Student: The target is an exported phage protein from Burkholderia cenocepacia.

Its sequence is: MKKLVLLAMLVSGAASAQDAYVMFKGSPATENVSAERYIYVLFKNKPCKLPIANAPYMHKAAIFNTENPDIGCWGKTLDASNAEVLIIGPHGHKSTAALTEFYSATLDKDGTGHLKGRAMSFDEYFSNIKKSQHRSD

The starting minibinder, 89 residues long, is: MEKVFVVIHDDEEGTAVEVVNEEGLKLILSGKRPMVFKDKVDLEFITVYPLNVPEEEEEAVLRNALANPEIPDFSSPKEVFRYILGEEN

Computed backbone of the complex, before any changes:
């Protein structure tokens, strides 16, 4: 009688640990993206542990649009689109980007990303902007 | 719903970054306190980003070890992922 219920618990932990938003060069020709194409990887569930004061409000980022790859922190800003992310690194990198430029993905241990669709659709982006204006267009 | 801000002071000497609540932001912008990594704040060099913080939780103040950051120099994406995912524990 007590057998089947516990089997379902093992799956959720592993998947959430490797979930990320990924930005990469080129278009998604397949549902897999190799780590060599990344511009940014924003880990959704890994806390930032970098030397940035009070960084616990931010999550870990990998940064590849620099001279050398680096590790940083990222967080979602409070803006009307609900799409803006801030990416900062310990070596002076700072940039903003929109989640419409990212894909949701699950990463393998070598960084290969299995794409799950855009992190935010353009329809959602424009809907958020329109909602925040609260006026007749 | 918690108001949290990333304060960036970026001048020719370098970049200081600090995450603060609204009270901390007001003290920095009024000149009543320095930033953790920048003693002399000049408002001309400050940028502020409000963050969308999910689930407000107790704030853990993490001091930066300014003298010796532990981040290795990476030369390839595989090195980054080996560090992040292989050391995960």
């Amino acid at each position: 009688m007590k057998k089947l219920v516990l089997l379902a618990m093992l799956v959720s932990g592993a998947a959430s640990a490797q979930d990320a938003y990924v930005m990469f060069k080129g278009s998604p020709a397949t549902e897999n993206v190799s780590a060599e194409r990344y511009i940014y990887v924003l880990f959704k569930n890994k806390p930032c542990k970098l030397p940035i004061a009070n960084a616990p409000y931010m999550h870990k980022a990998a940064i590849f649009n620099t001279e050398n790859p680096d590790i940083g922190c990222w967080g979602k800003t409070l803006d009307a689109s609900n799409a803006e992310v801030l990416i900062i690194g310990p070596h002076g990198h700072k940039s903003t980007a929109a989640l419409t430029e990212f894909y949701s993905a699950t990463l393998d241990k070598d960084g290969t990303g299995h794409l799950k669709g855009r992190a935010m659709s353009f329809d959602e982006y424009f809907s958020n902007i329109k909602k925040s204006q609260h006026r007749s267009d | 719903m918690e108001k949290v801000f990333v304060v960036i002071h970026d001048d020719e000497e370098g970049t200081a970054v600090e995450v603060v609540n609204e009270e901390g932001l007001k003290l920095i912008l009024s000149g009543k306190r320095p930033m953790v990594f920048k003693d002399k704040v000049d408002l001309e060099f400050i940028t502020v980003y409000p963050l969308n913080v999910p689930e407000e939780e107790e704030e853990a103040v993490l001091r930066n070890a300014l003298a010796n950051p532990e981040i290795p120099d990476f030369s390839s994406p595989k090195e980054v992922f080996r560090y992040i995912l292989g050391e995960e524990n």

Where does it sit?

Tutor: Its strands and loops cover a surface including target Ala53, Tyr57, Leu86 and Lys94, while its second helix lies against target Phe43, Phe64 and Ile71. All structures and outcomes here are computed, not measured.

Student: In the binder, what about Asp10 to Glu, Val36 to Ala and Ile84 to Lys?

Tutor: Asp10 forms a salt bridge with target Lys94, Val36 touches target Ala53, and helical Ile84 meets target Phe43, Lys46, Lys60 and Ile71. The mutations are predicted to be harmless, but aren't kept. Those contacts largely vanish, suggesting none is essential here.

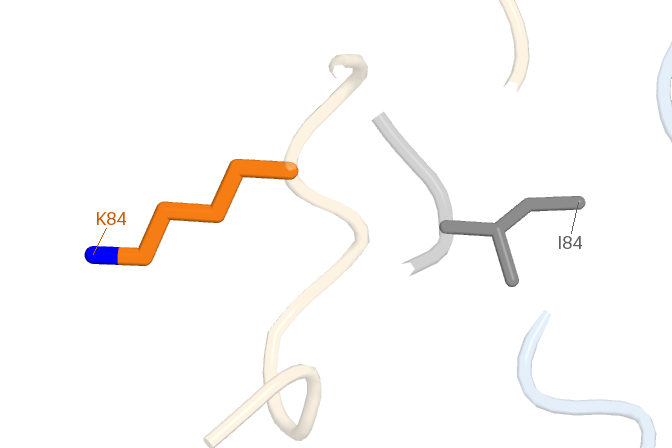
Ile84 to Lys is shown overlaid, with no target residue near enough to draw; close-ups use gray for old side chains, orange for new and blue for the target. Each close-up shows one of several predicted models, with close polar atoms joined by dashes; some don't hold up in repeat predictions, and the text doesn't count them.

Student: And Glu59 to Phe, Val61 to Leu and Ser75 to Val?

Tutor: All sit in loops, with Val61 grazing target Asn54 and Ser75 grazing target Pro69. The modelled interaction stays about the same, so nothing is adopted. Phe59 reaches target Tyr57, without evident net benefit.

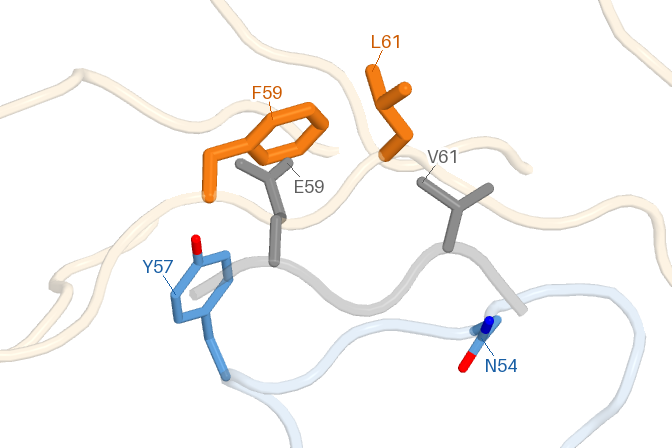
Val61 to Leu and Glu59 to Phe appear with target Asn54 and Tyr57.

Student: What about Val17 to Leu with Val80 to Ala?

Tutor: Strand residue Val17 rests on target Ile52 and Ile88, and helical Val80 on target Phe64. This variant is predicted to bind worse and has no reliable placement. Leucine may crowd its spot, or alanine may leave a gap.

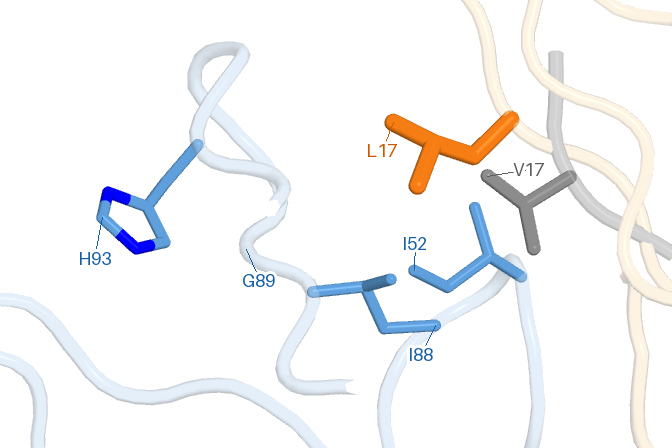
Val17 to Leu is shown near target Ile52 and Ile88.

Student: And Lys78 to Arg, Tyr83 to Glu and Ile84 to Met, along the helix?

Tutor: Lys78 has no lasting partner, while Tyr83 and Ile84 share target Ile71. The calculation disfavors this variant. Its pose is uncertain, so blaming the lost aromatic ring is only a guess.

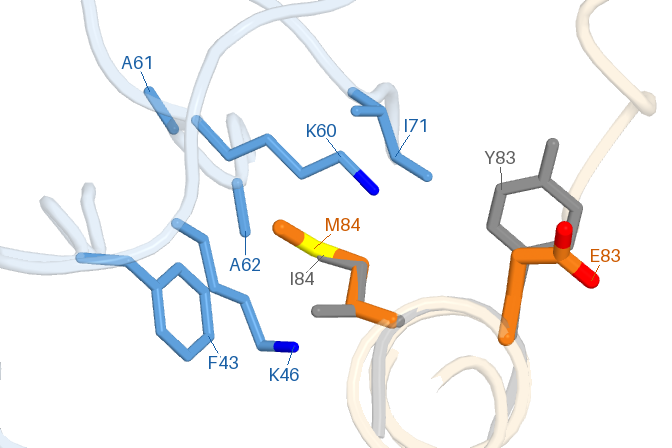
Ile84 to Met and Tyr83 to Glu appear with target Phe43, Lys60 and Ile71.

Student: How about Arg63 to Ala and Ala65 to Pro?

Tutor: Neither loop residue steadily touches the target. The pair is predicted to be helpful and enters the working design. The replacements make no steady contact either, but binder Ile71 now meets target Ile71, and binder Leu85 meets target Phe43. Proline may stiffen the loop.

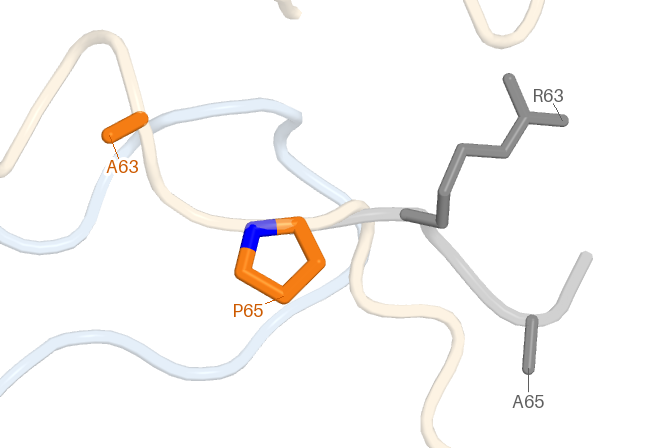
Ala65 to Pro and Arg63 to Ala are overlaid, with no target residue in drawing range.

Student: What of Val19 to Ile, Val80 to Trp and Ile84 to Gln?

Tutor: Strand residue Val19 has a backbone hydrogen bond to target Ala53 and touches target Asn54, Ala55 and Tyr57. Val80 meets target Phe64 and Pro69, and Ile84 has its original partners. The modelled interaction gets stronger, and all three are kept.

Trp80 spreads across target Phe43, Lys60, Ala62, Phe64, Pro69 and Ile71, and hydrogen-bonds to target Asp70's backbone. Gln84 hydrogen-bonds to target Gln18 and Lys60, Ile19 reaches target Ile52 and Met58, and binder Glu88 pairs with target Lys46. A broad ring plausibly fills this largely nonpolar patch better than valine, though its contribution isn't isolated.

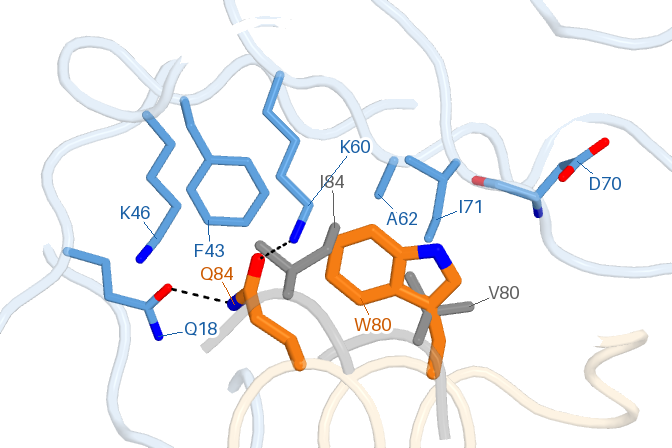
Val80 to Trp and Ile84 to Gln appear with target Gln18, Phe43, Lys60 and Asp70.

Student: And Thr47 to Glu, Glu57 to Met and Asn64 to Glu?

Tutor: Strand residue Thr47 grazes target Lys94; in the loop, Glu57 grazes target Tyr57 and Asn64 has no partner. This variant is predicted to bind better and becomes the working design. Glu47 forms a salt bridge with that lysine, and Met57 lies against that tyrosine. Charge pairing and nonpolar packing could both contribute.

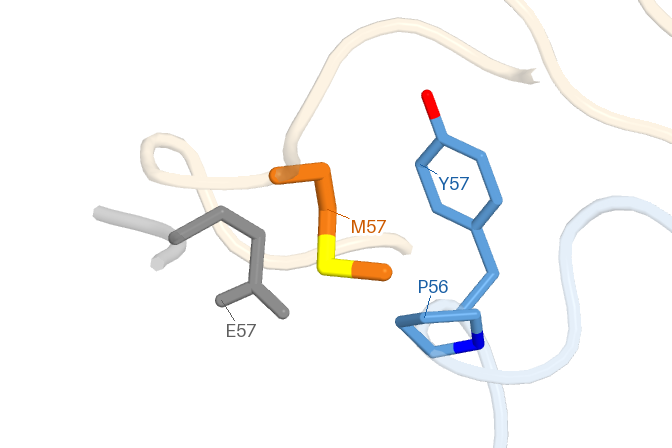
Glu57 to Met is shown beside target Pro56 and Tyr57.

Student: What about Asn52, Asp73 and Lys78, each to Glu?

Tutor: Loop residue Asn52 hydrogen-bonds to target Asn82 and, backbone to backbone, target Lys76. Asp73 is free, and Lys78 brushes target Glu36. The calculation is indifferent, so the working design stands. Glu52 trades the Asn82 bond for a salt bridge to target Lys76, perhaps an even exchange.

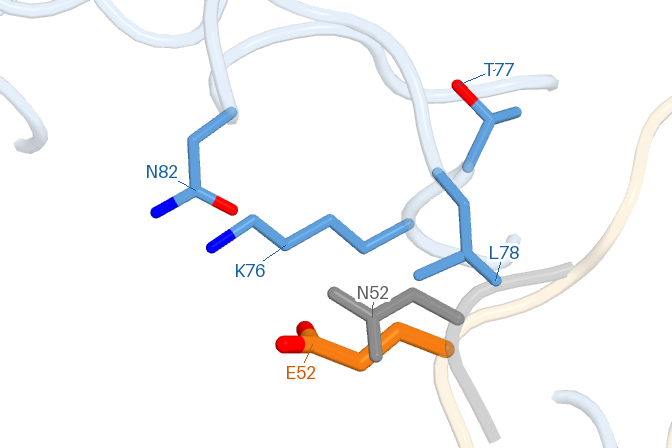
Asn52 to Glu appears with target Lys76, Leu78 and Asn82.

Student: And Asn52 to Leu, Met57 to Glu and Trp80 to Ala?

Tutor: Asn52 bonds to target Asn82, Met57 touches target Tyr57, and Trp80 covers its broad patch. The variant is far less likely to bind, by the model. Ala80 reaches only target Pro69, and Leu52 loses the Asn82 bond. The emptied patch is the likeliest cause, though the other mutations may add to it.

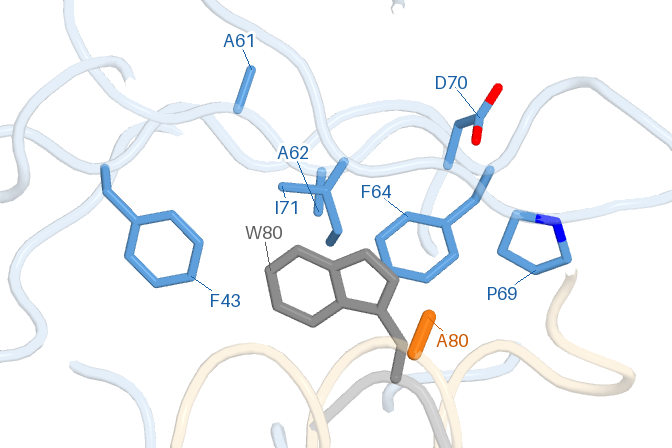
Trp80 to Ala is shown among target Phe43, Phe64, Pro69 and Ile71.

Student: How about Phe45 to Tyr with Asn52 to Glu?

Tutor: Loop residue Phe45 has no steady contact, while Asn52 lies along target Lys76 and Leu78. The pair is predicted to be harmless, but isn't retained. The salt bridge to that lysine reappears, again without a net gain.

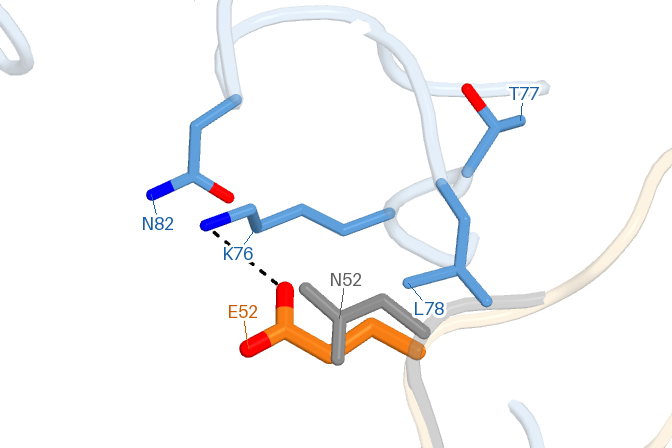
Asn52 to Glu is drawn beside target Lys76, Thr77 and Leu78.

Student: What about Val4 to Leu, Asn52 to Glu, Glu59 to Gly and Val61 to Pro?

Tutor: Strand residue Val4 touches target Tyr57, which Glu59 grazes. Val61 brushes target Asn54, and Asn52 sits as before. The calculation favors this variant, making it the working design. Target Tyr57 now meets binder Leu4, Leu51 and Pro54 and hydrogen-bonds to binder Pro61's backbone. Since Glu52's salt bridge brings no gain in earlier variants, a reshaped loop or the larger Leu4 seems more likely to matter.

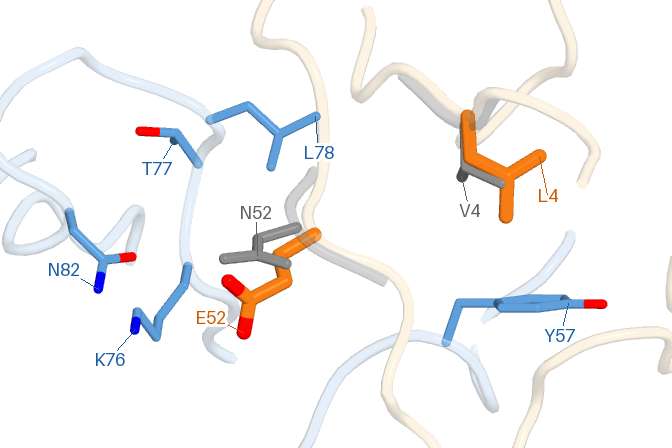
Asn52 to Glu and Val4 to Leu appear with target Tyr57 and Lys76.

Student: And Leu4 to Met, Glu18 to Gly, Lys78 to Glu and Phe81 to Val?

Tutor: Leu4 touches target Tyr57, Glu18 touches target Ala53, and Lys78 brushes target Glu36. Helical Phe81 nestles among target Ala35, Tyr38, Phe64, Leu107, Asp110 and Gly111. The modelled interaction gets weaker. Val81 keeps only target Gly111, Gly18 loses contact, and Glu78 nears the like-charged target Glu36. Lost aromatic packing is the leading suspect.

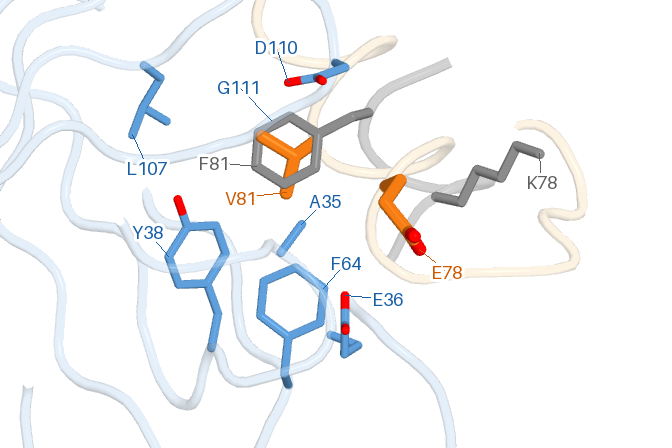
Phe81 to Val and Lys78 to Glu appear with target Glu36, Tyr38 and Phe64.

Student: What of Lys40 to Glu, Val41 to Ile and Leu43 to Pro?

Tutor: These loop residues lie off the interface. Predicted binding is essentially unchanged, and the working design stays. The replacements don't engage the target either, which probably explains it.

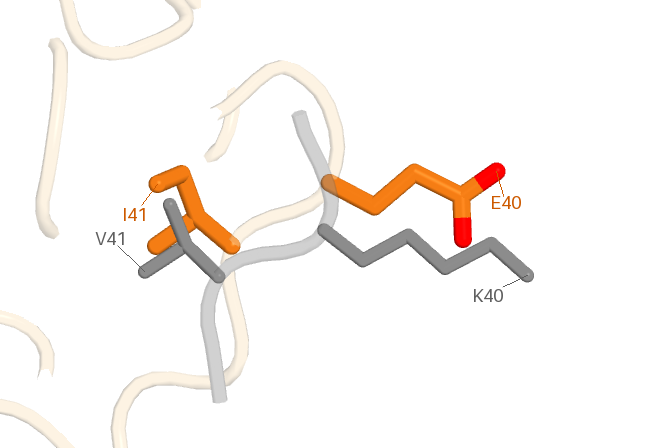
Lys40 to Glu and Val41 to Ile are shown, with no target residue nearby.

Student: And Glu18 to Asp, Leu51 to Gln and Glu87 to Val?

Tutor: Glu18 touches target Ala53, loop residue Leu51 rests against target Tyr57 and Gly75, and helical Glu87 skims target Lys60. The set is predicted to be very harmful. No dependable pose emerges, but a polar amide may suit leucine's snug position poorly.

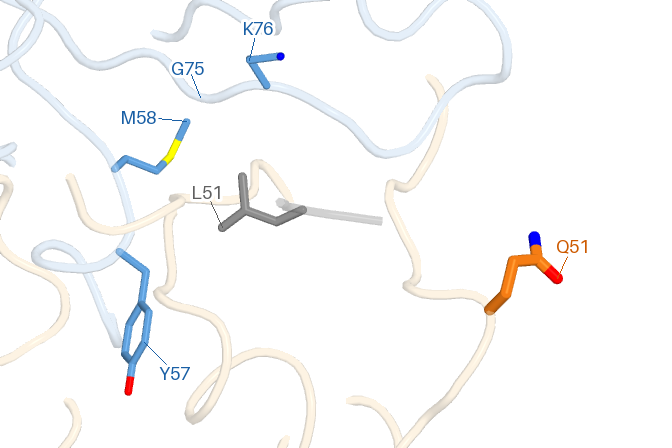
Leu51 to Gln is laid onto the earlier pose, near target Tyr57, Met58 and Gly75.

Student: How about Leu51 to Lys, Leu66 to Trp and Asn68 to Glu?

Tutor: Leu51 sits as described; further along the loop, Leu66 touches target Lys49 and Asn68 touches target Pro51. This variant is predicted to bind far worse. Its placement is unreliable, but burying a charge at position 51 could be costly, as could tryptophan's bulk.

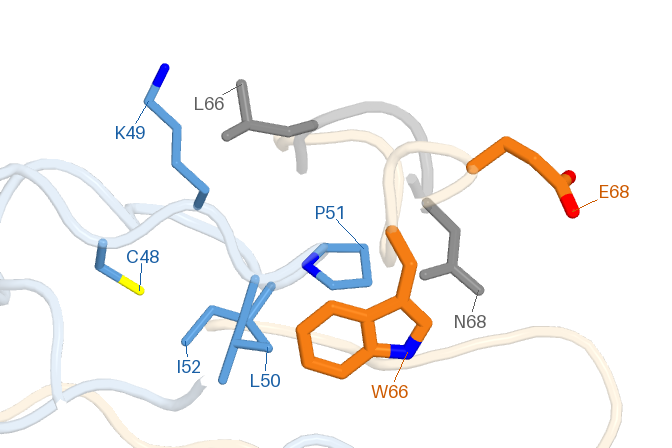
Leu66 to Trp and Asn68 to Glu are laid onto the earlier pose, near target Lys49 and Pro51.

Student: What about Ile19 to Leu, Glu64 to Asp, Pro65 to Ala and Gln84 to Phe?

Tutor: Ile19's backbone bonds to target Ala53, Pro65 touches target Ile52 and Ala53, and Glu64 grazes that isoleucine. Gln84 bonds to target Gln18 and Lys60. The calculation strongly disfavors the variant. Leu19 and Ala65 both lose target Ala53, while Phe84 touches target Ile71 but cannot make glutamine's hydrogen bonds. These losses may add up.

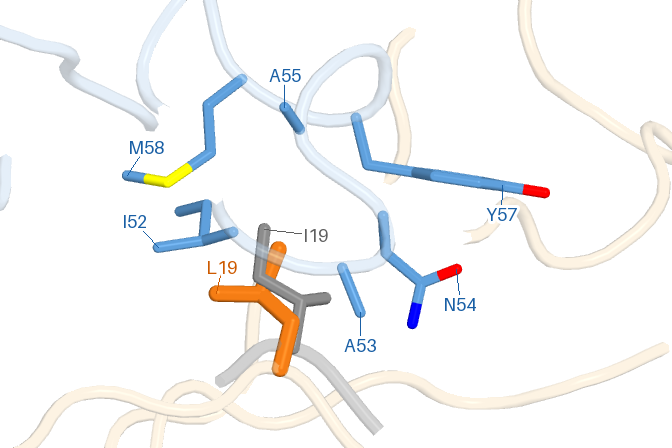
Ile19 to Leu appears with target Ala53, Asn54 and Met58.

Student: And Met57 to Glu, Glu64 to Asp, Asn68 to Pro and Trp80 to Val?

Tutor: Met57 covers target Pro56 and Tyr57, Glu64 grazes target Ile52, Asn68 meets target Pro51, and Trp80 fills its patch. The modelled interaction gets much weaker. Val80 retains only target Phe64, Pro69 and Ile71, and binder Pro54 and Pro61 release target Tyr57. Both regions may share the blame.

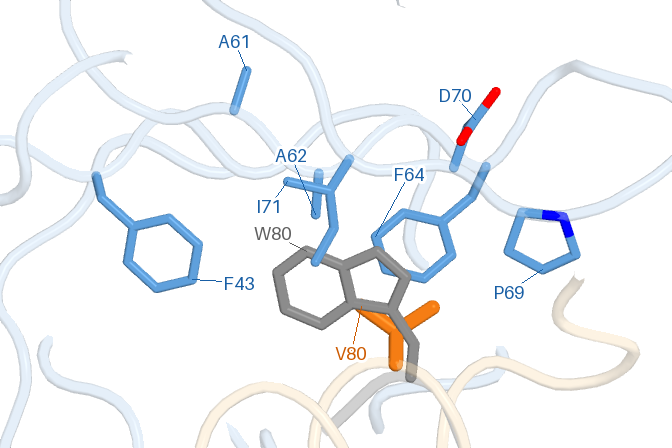
Trp80 to Val is shown among target Phe43, Phe64, Asp70 and Ile71.

Student: What of Phe81 to Tyr and Leu85 to Tyr?

Tutor: Phe81 occupies its niche by target Tyr38, and Leu85, one helical turn on, touches target Lys109. The pair is predicted to be harmful. Both tyrosines keep the same partners, and although binder residues 17 to 19 lose some contacts, nothing clearly explains the result.

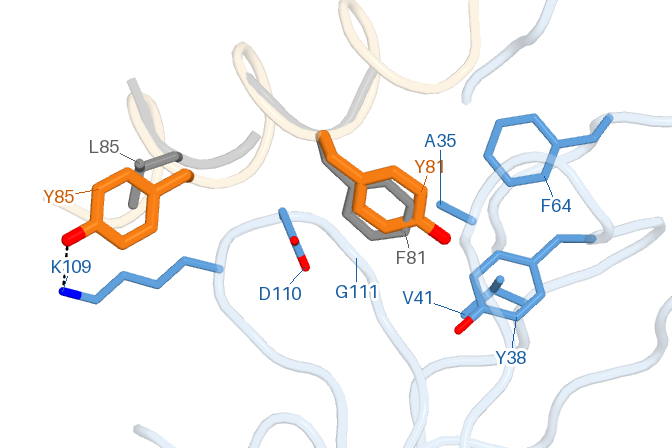
Phe81 to Tyr and Leu85 to Tyr appear with target Tyr38, Phe64 and Lys109.

Student: And Asn68, Asp73 and Lys78, each to Glu?

Tutor: Asn68 touches target Pro51, Asp73 has no steady partner, and Lys78 brushes target Glu36. The variant is more likely to bind, by the model, and becomes the working design. Glu68 keeps its partner, Glu73 grazes target Asn68, and Glu78 is free. Binder residues 17 to 19 lose the same contacts as in the previous variant, so contacts don't explain the gain.

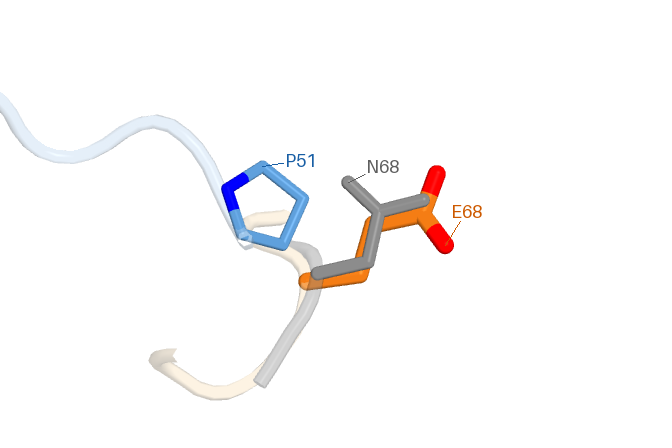
Asn68 to Glu is shown beside target Pro51.

Student: Where does that leave the design?

Tutor: That variant is the best overall, predicted to bind far better than the start, with a confidently modelled interface. Its sequence is: MEKLFVVIHDDEEGTAVEIVNEEGLKLILSGKRPMVFKDKVDLEFIEVYPLEVPEEMEGAPLAEPLAEPEIPEFSSPEEWFRYQLGEEN

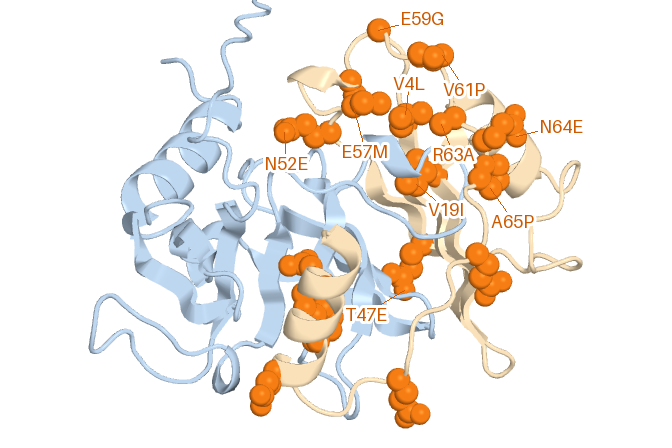
The whole final complex shows the target in pale blue, the binder in pale orange and side chains differing from the start as orange spheres.

Student: What does this target want from a binder?

Tutor: The predictions favor a helix carrying large aromatics, Trp80 and Phe81, around target Phe64, with polar Gln84 bonding to target Gln18 and Lys60. They favor nonpolar Leu4, Leu51 and Met57 around target Tyr57, Ile19 against target Met58, and loop prolines at binder positions 61 and 65. Acidic Glu47 and Glu52 complement target Lys94 and Lys76, though Glu52 shows no clear benefit itself.

They disfavor variants that shrink binder position 80 or 81, make 51 polar or charged, or put tyrosines at both 81 and 85. Because the mutations come in groups, each preference for a single position remains an inference.